Client: How does a binder grip a helical surface where greasy leucines and prolines lie among acidic side chains? The target is a response regulator transcription factor from Alphaproteobacteria, possibly just one domain of it.

Target sequence: MSVEQKTRVLVIDDDPLILELVSTLLGTLECTVVGSALNGAEGLVLFTEERPDLVLLDFMMPGLSGLETLKKMLEIEPKATVVMLTAVENSAVSDDCILAGAQDFIRKDLPPNDLARRLSDLVNKIRIA

Starting binder: SEKLREYEEFKIEIANLIERAAKIYNKMAERGAPKKRLEKTAKKIIEQVDYLLKYLEEMEKEL

Modelled complex:
């Protein structure tokens, strides 16, 4: 309940550089990265084990796609907060994810200060809720 | 000294990022990634490190 209770975040992206950059950037915020995964299947395992407050989920992944992973997560936990990470700005893609239950989208190609601001807003919204 | 502890820990986190990112970069180079892709990756790493070092400077001012 207090400020000592940090938002627990899971990051899923097939690009290992993105995982390192986003996880370290999250270190500047009031959150804890409880896990990271390079694919949807590993992400689902960590999701069930860690029960994170927030999932940052890459849309474009080989194998189990981001959309498929999102749907499976919401089958497991309908109240899960999942935000999509995307390099793609396409209304059809965003509509499919919103219909499936994604909370929001964040462009992962934003400059670090802009990305940090977007992540900070998201983390703070979850802490208040 | 809680602020000093957090500052020292974050310095370690930045060093860890640099080490892991350098390993990713070196692996890309070993696998023959195009020169332009390597340059884009290096630029992205440098931009993030620059941001984090500025964040660290702000923490230092509060010590």
């Amino acid at each position: 309940m207090s400020v000592e209770q940090k938002t627990r975040v899971l990051v899923i992206d097939d690009d290992p550089l993105i995982l390192e950059l986003v996880s370290t950037l999250l270190g500047t915020l009031e959150c804890t990265v409880v896990g990271s995964a390079l694919n949807g299947a590993e992400g689902l395992v960590l999701f069930t084990e860690e029960r994170p407050d927030l999932v940052l989920l890459d849309f474009m992944m080989p194998g189990l796609s981001g959309l498929e992973t999102l749907k499976k997560m919401l089958e497991i936990e309908p109240k899960a907060t999942v935000v999509m990470l995307t390099a793609v700005e396409n209304s059809a893609v965003s509509d499919d994810c919103i219909l499936a239950g994604a909370q929001d989208f964040i462009r992962k190609d934003l400059p670090p200060n802009d990305l940090a601001r977007r992540l900070s807003d998201l983390v703070n919204k979850i802490r208040i809720a | 000294s809680e602020k000093l502890r957090e500052y020292e820990e974050f310095k370690i986190e930045i060093a860890n990022l640099i080490e892991r990112a350098a390993k990713i970069y070196n692996k890309m180079a070993e696998r023959g990634a195009p020169k332009k892709r390597l340059e884009k990756t290096a630029k992205k790493i440098i931009e993030q490190v620059d941001y984090l070092l500025k964040y660290l400077e702000e923490m230092e001012k509060e010590l």

Consultant: It has to cover the nonpolar surface without stranding charges away from water, and this minibinder approaches with two helices. Every structure and change in binding here is computed, not measured. Each round makes substitutions in the binder and compares the result with the reference, the best design so far.

Client: The binder's Leu17, in the first helix, rests against target Glu20 and Thr24. Estimate whether Leu17 to Phe improves, impairs, or maintains binding.

Consultant: It likely improves it, and becomes the reference. The ring meets target Glu20 and Leu21, perhaps covering the leucine better. The pose also shifts: binder Lys44 pairs with target Asp15, and binder Gln48 moves its hydrogen bond from the backbone of target Leu21 to that of Leu17.

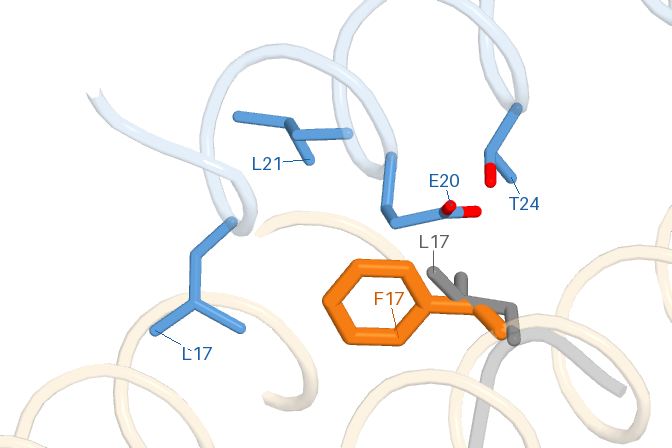
Leu17 to Phe near target Leu17, Glu20, Leu21 and Thr24, with the old side chain gray, the new one orange and target residues blue. Each close-up shows one of several predicted models, with close polar atoms joined by dashes; a bond that most other predictions lack is treated as absent in the text.

Client: Binder Arg20 forms a salt bridge with target Glu20, while Ala21 grazes target Leu17. What would you expect from Arg20 to Lys with Ala21 to Gly?

Consultant: Probably weaker binding. Lysine keeps the bridge and glycine stays near the leucine, but binder Gln48 loses its hydrogen bond. Glycine may loosen the helix, though either substitution could be responsible.

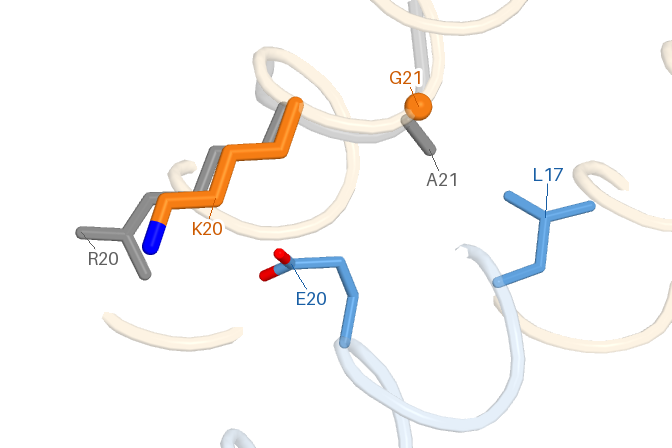
Arg20 to Lys and Ala21 to Gly, with target Leu17 and Glu20.

Client: In the binder's second helix, Lys44 pairs with target Asp15 and lies against Leu17. Is binding impaired by Lys44 to Ile?

Consultant: Yes, it is predicted to be, and no reliable pose emerges. Isoleucine cannot form the salt bridge, which this arrangement may depend on.

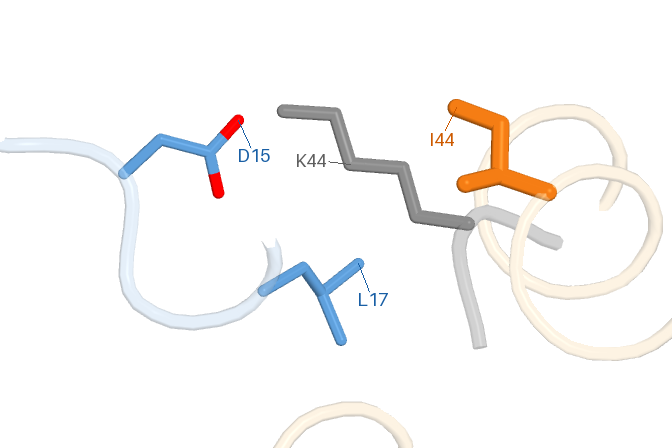
Lys44 to Ile, with target Asp15 and Leu17.

Client: Binder Tyr51 touches target Leu21, Pro111, Pro112 and Leu115, and hydrogen-bonds to the backbone of Leu110. Does Tyr51 to His improve, impair, or maintain binding?

Consultant: It likely impairs it, leaving the binder's placement uncertain. A smaller, more polar ring presumably suits this greasy patch poorly.

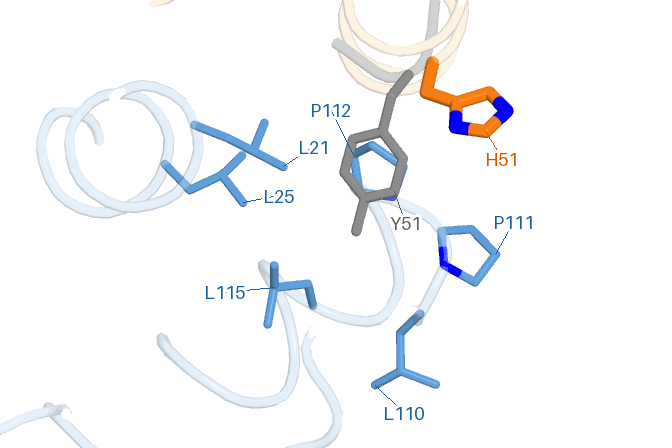
Tyr51 to His, with target Leu21, Leu110, Pro111, Pro112 and Leu115.

Client: Binder Ile45 leans on target Leu17. What might Ile45 to Val do to binding strength, if anything?

Consultant: Probably weaken it, and the model settles on no convincing pose. Valine is a carbon shorter and may fall short of the leucine.

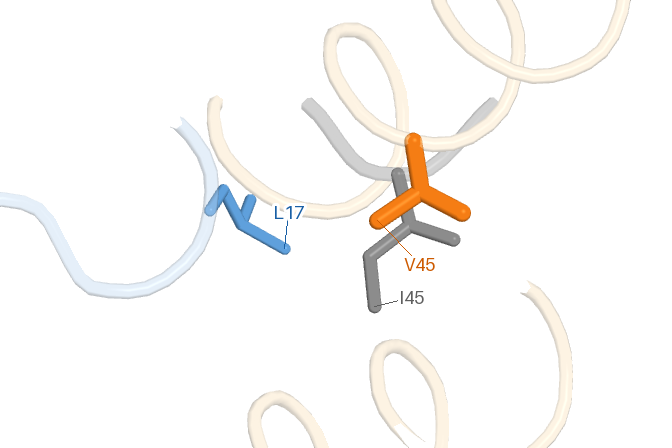
Ile45 to Val beside target Leu17.

Client: Back to binder Tyr51, with its ring on the leucine and proline patch and its bond to target Leu110. Is binding impaired by Tyr51 to Phe?

Consultant: Yes, in the prediction. The ring keeps its nonpolar neighbors and adds target Leu25, but the hydrogen bond goes, and binder Tyr55 parts from target Asn113. The hydroxyl seems to help in this pose.

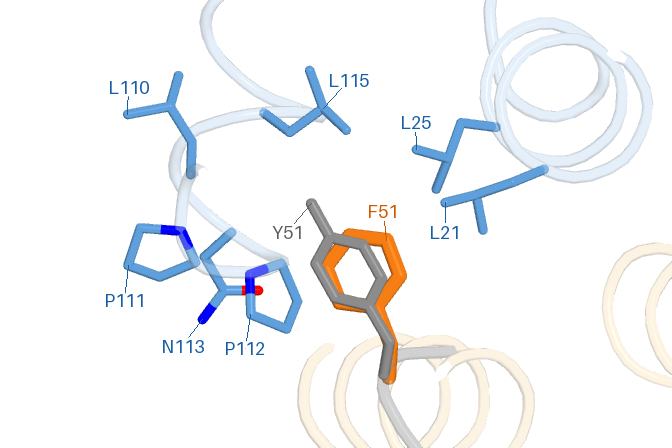
Tyr51 to Phe, with target Leu21, Leu25, Leu110, Pro112 and Asn113.

Client: Take binder Arg20 again, bridged to target Glu20. How would you estimate Arg20 to Ser affects binding?

Consultant: It likely impairs it, with no dependable pose. Serine has neither the charge nor the reach, and arginine probably uses both.

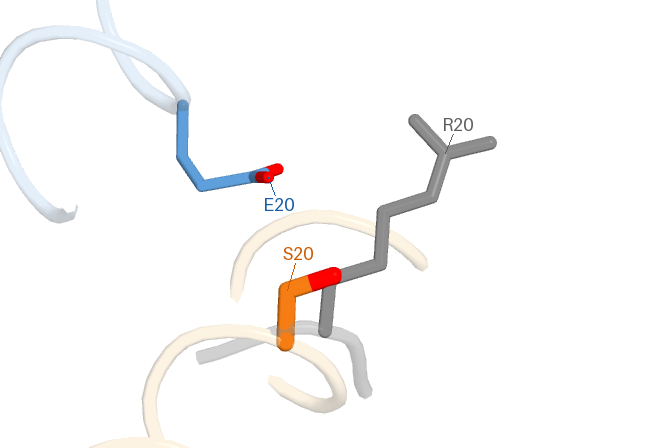
Arg20 to Ser opposite target Glu20.

Client: Binder Tyr55 sits against target Leu25, Pro112, Asn113 and Ala116. What would you expect of Tyr55 to Trp?

Consultant: Probably weaker binding. Tryptophan retains only target Leu25 and Ala116. Binder Gln48 and Tyr51 lose their backbone hydrogen bonds, and Tyr51 leaves target Leu21, suggesting that the larger ring unseats the helix.

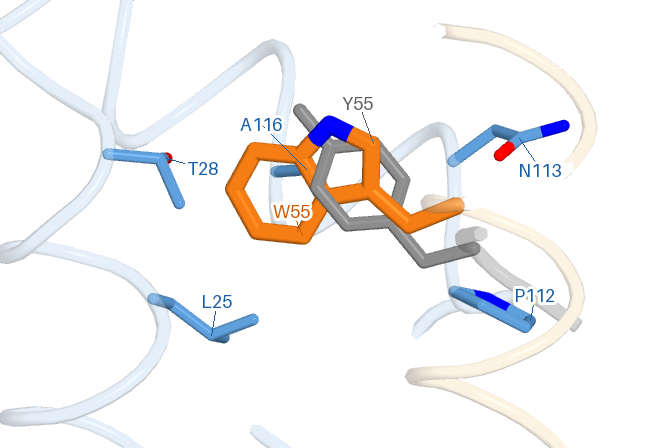
Tyr55 to Trp, with target Leu25, Thr28, Pro112, Asn113 and Ala116.

Client: Binder Leu52 nestles against target Leu21, Thr24 and Leu25, and Arg20 still pairs with target Glu20. Is binding impaired by Arg20 to Phe with Leu52 to Phe?

Consultant: Yes, severely by prediction, and no credible pose remains. The salt bridge becomes impossible and a ring may crowd the leucine's place, but the effects cannot be separated.

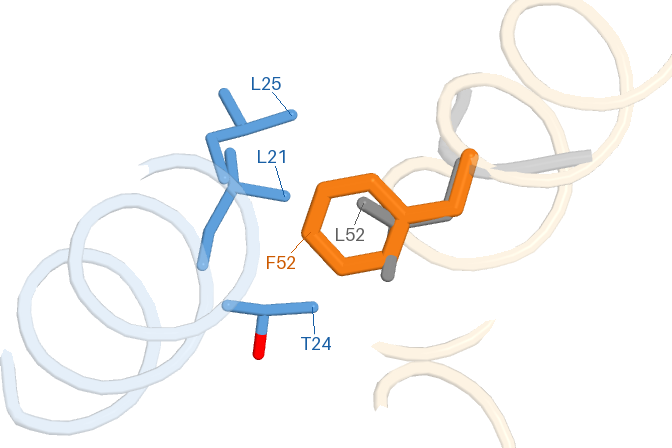
Leu52 to Phe, with the variant laid onto the earlier design's pose, near target Leu21, Thr24 and Leu25.

Client: Binder Glu13, in the first helix, only brushes target Thr24 and Gly27. Estimate what Glu13 to Leu does to binding.

Consultant: It likely improves it, and is carried forward. Leucine settles onto target Gly27. Glycine leaves the helix surface exposed, and a nonpolar side chain plausibly covers it more easily than a water-loving carboxylate.

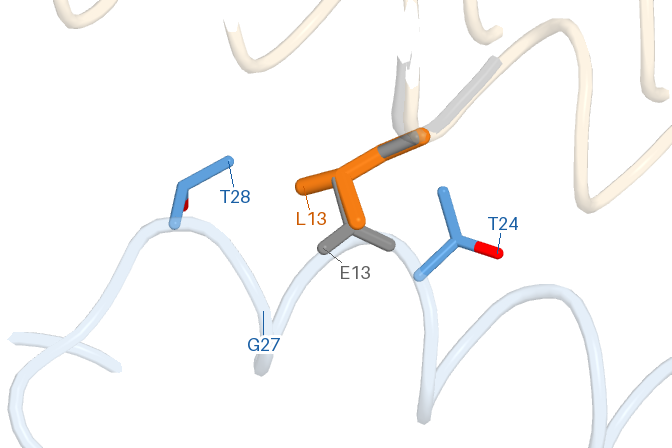
Glu13 to Leu, with target Thr24, Gly27 and Thr28.

Client: Binder Lys44 still pairs with target Asp15, and Gln48 touches target Leu17 and Leu21, bonding to the former's backbone. What would Lys44 to Ile with Gln48 to Ala do?

Consultant: Probably strengthen binding, so both enter the reference. The pose shifts, putting Ile44 on target Leu17 and Ala48 on target Pro112, which binder Glu47 also reaches. Binder Leu13 gains target Thr24, while Tyr51 gives up target Leu21, Pro111 and the Leu110 bond, and gains Leu25.

Isoleucine alone fared worse in an earlier reference, so context matters. Alanine may make room for a closer nonpolar fit, but it is never tried alone.

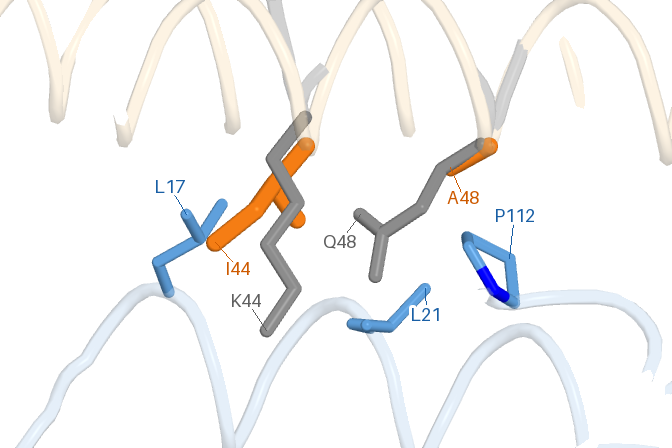
Lys44 to Ile and Gln48 to Ala, with the old binder laid onto the new pose, near target Leu17, Leu21 and Pro112.

Client: Binder Met28, in the first helix, has no lasting contact with the target. Is binding impaired by Met28 to Arg?

Consultant: Not at all; it is predicted to be enhanced, and the arginine stays. It forms a salt bridge with target Asp15, probably helping by restoring the partner that acid lost with binder Lys44.

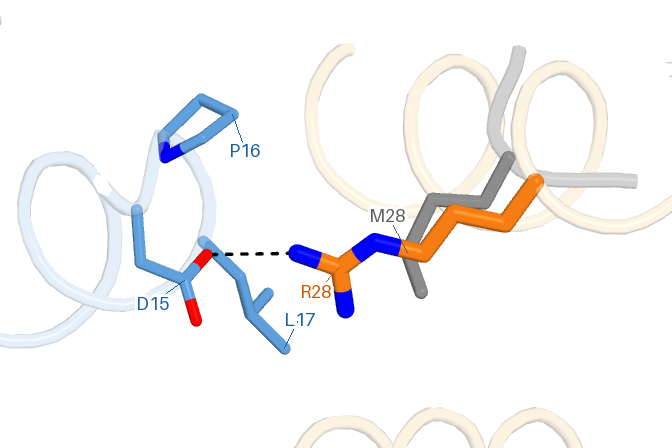
Met28 to Arg, with target Asp15, Pro16 and Leu17.

Client: Binder Leu13 covers target Thr24 and Gly27, and Tyr51 now meets target Leu25, Asn113 and Ala116. Do Leu13 to Phe and Tyr51 to Glu together improve, impair, or maintain binding?

Consultant: They likely impair it. Phe13 keeps the same partners, but Glu51 loses target Leu25. Binder Phe17 leaves target Leu21, although Arg28 gains target Leu17. A charge on the greasy patch is a plausible cause, but Phe13 may contribute.

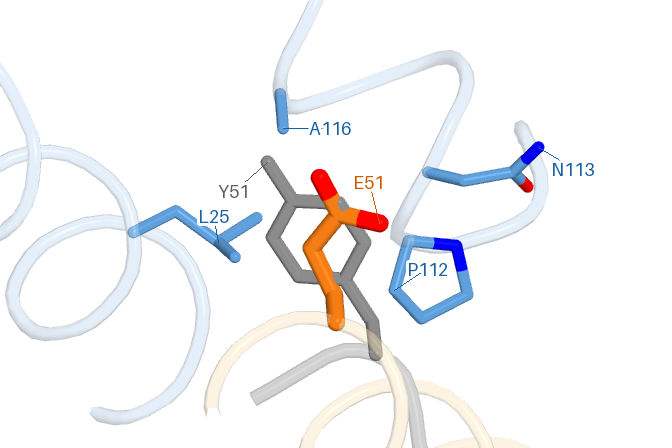
Tyr51 to Glu, with target Leu25, Pro112, Asn113 and Ala116.

Client: Binder Glu62, at the end of the second helix, makes no regular target contact. What would you expect Glu62 to Lys to do, if anything?

Consultant: Probably nothing, so the reference stands. Lysine finds no steady partner either, and the charge seems too remote to matter.

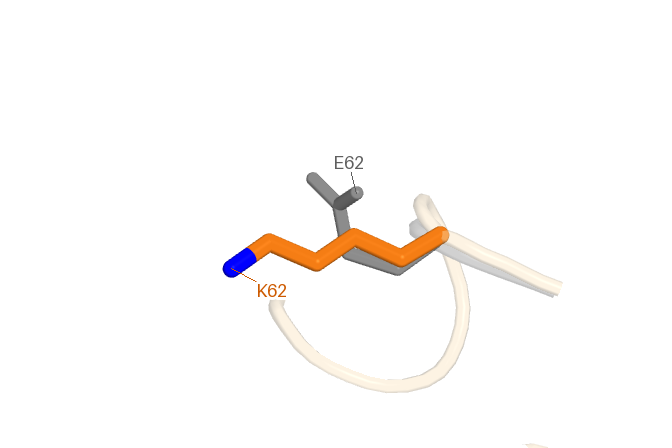
Glu62 to Lys, with no target residue close enough to be drawn.

Client: Binder Phe10, early in the first helix, lies on target Thr28. Is binding impaired by Phe10 to Leu?

Consultant: No, the prediction has it enhanced, and leucine joins the reference. It only skims target Thr28, so the contacts do not explain the gain.

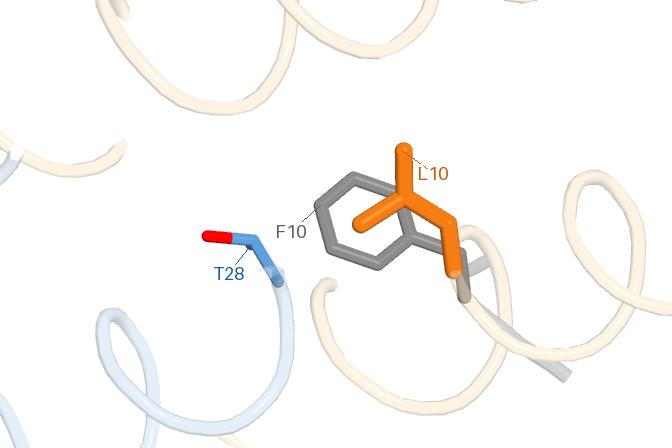
Phe10 to Leu beside target Thr28.

Client: Binder Glu47 touches target Pro112. Estimate the effect of Glu47 to Asp on binding.

Consultant: It likely maintains it, and the reference keeps glutamate. Aspartate still reaches the proline, so the extra length appears unimportant.

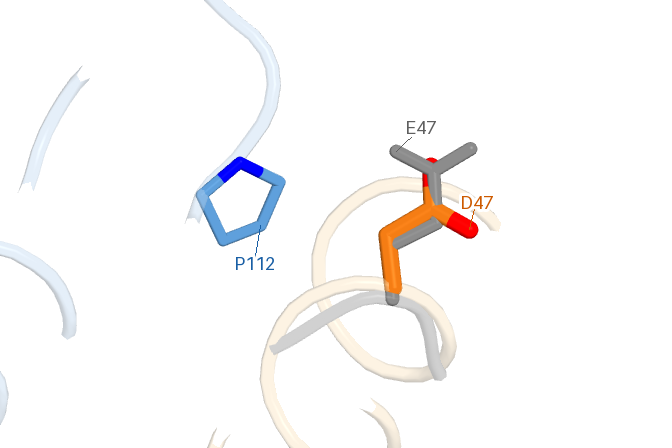
Glu47 to Asp beside target Pro112.

Client: Which design comes out best overall?

Consultant: The one combining Phe10 to Leu, Glu13 to Leu, Leu17 to Phe, Met28 to Arg, Lys44 to Ile and Gln48 to Ala. Its interface is modelled confidently, and it is predicted to bind far better than the start.

Final binder: SEKLREYEELKILIANFIERAAKIYNKRAERGAPKKRLEKTAKIIIEAVDYLLKYLEEMEKEL

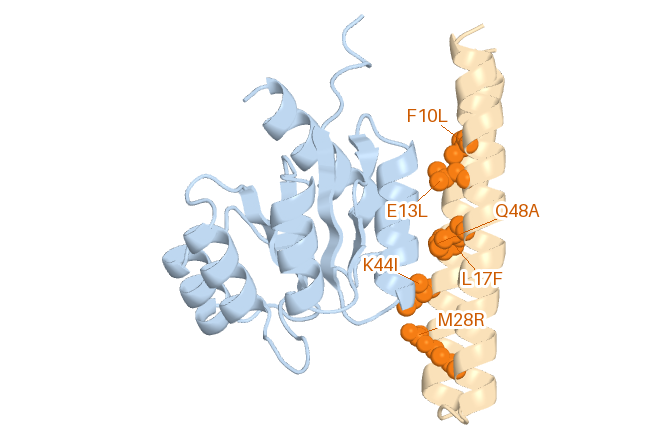
The whole final complex, with the target pale blue, the binder pale orange and side chains that differ from the start as orange spheres.

Client: So what does this target want from a binder?

Consultant: The predictions favor a nonpolar center with positive charges facing the target's acids. On the binder's first helix, that means Phe17 over target Leu21, Leu13 over target Thr24 and Gly27, and leucine rather than phenylalanine at position 10. Binder Arg20 and Arg28 pair with target Glu20 and Asp15, respectively.

On the second helix, they favor Ile44 and Ile45 against target Leu17, with Ile44 accompanied by a small Ala48 at target Pro112. Binder Tyr51 covers target Leu25, Pro112, Asn113 and Ala116, Leu52 meets target Thr24, and Tyr55 hydrogen-bonds to the backbone of target Thr28. Binder positions 47 and 62 tolerate the changes tried.

The predictions discourage removing the binder's charge at 20, shortening Ile45, replacing Tyr51 or enlarging Tyr55. Binder Glu6 also remains near target Glu30, a possible repulsion that no round tests.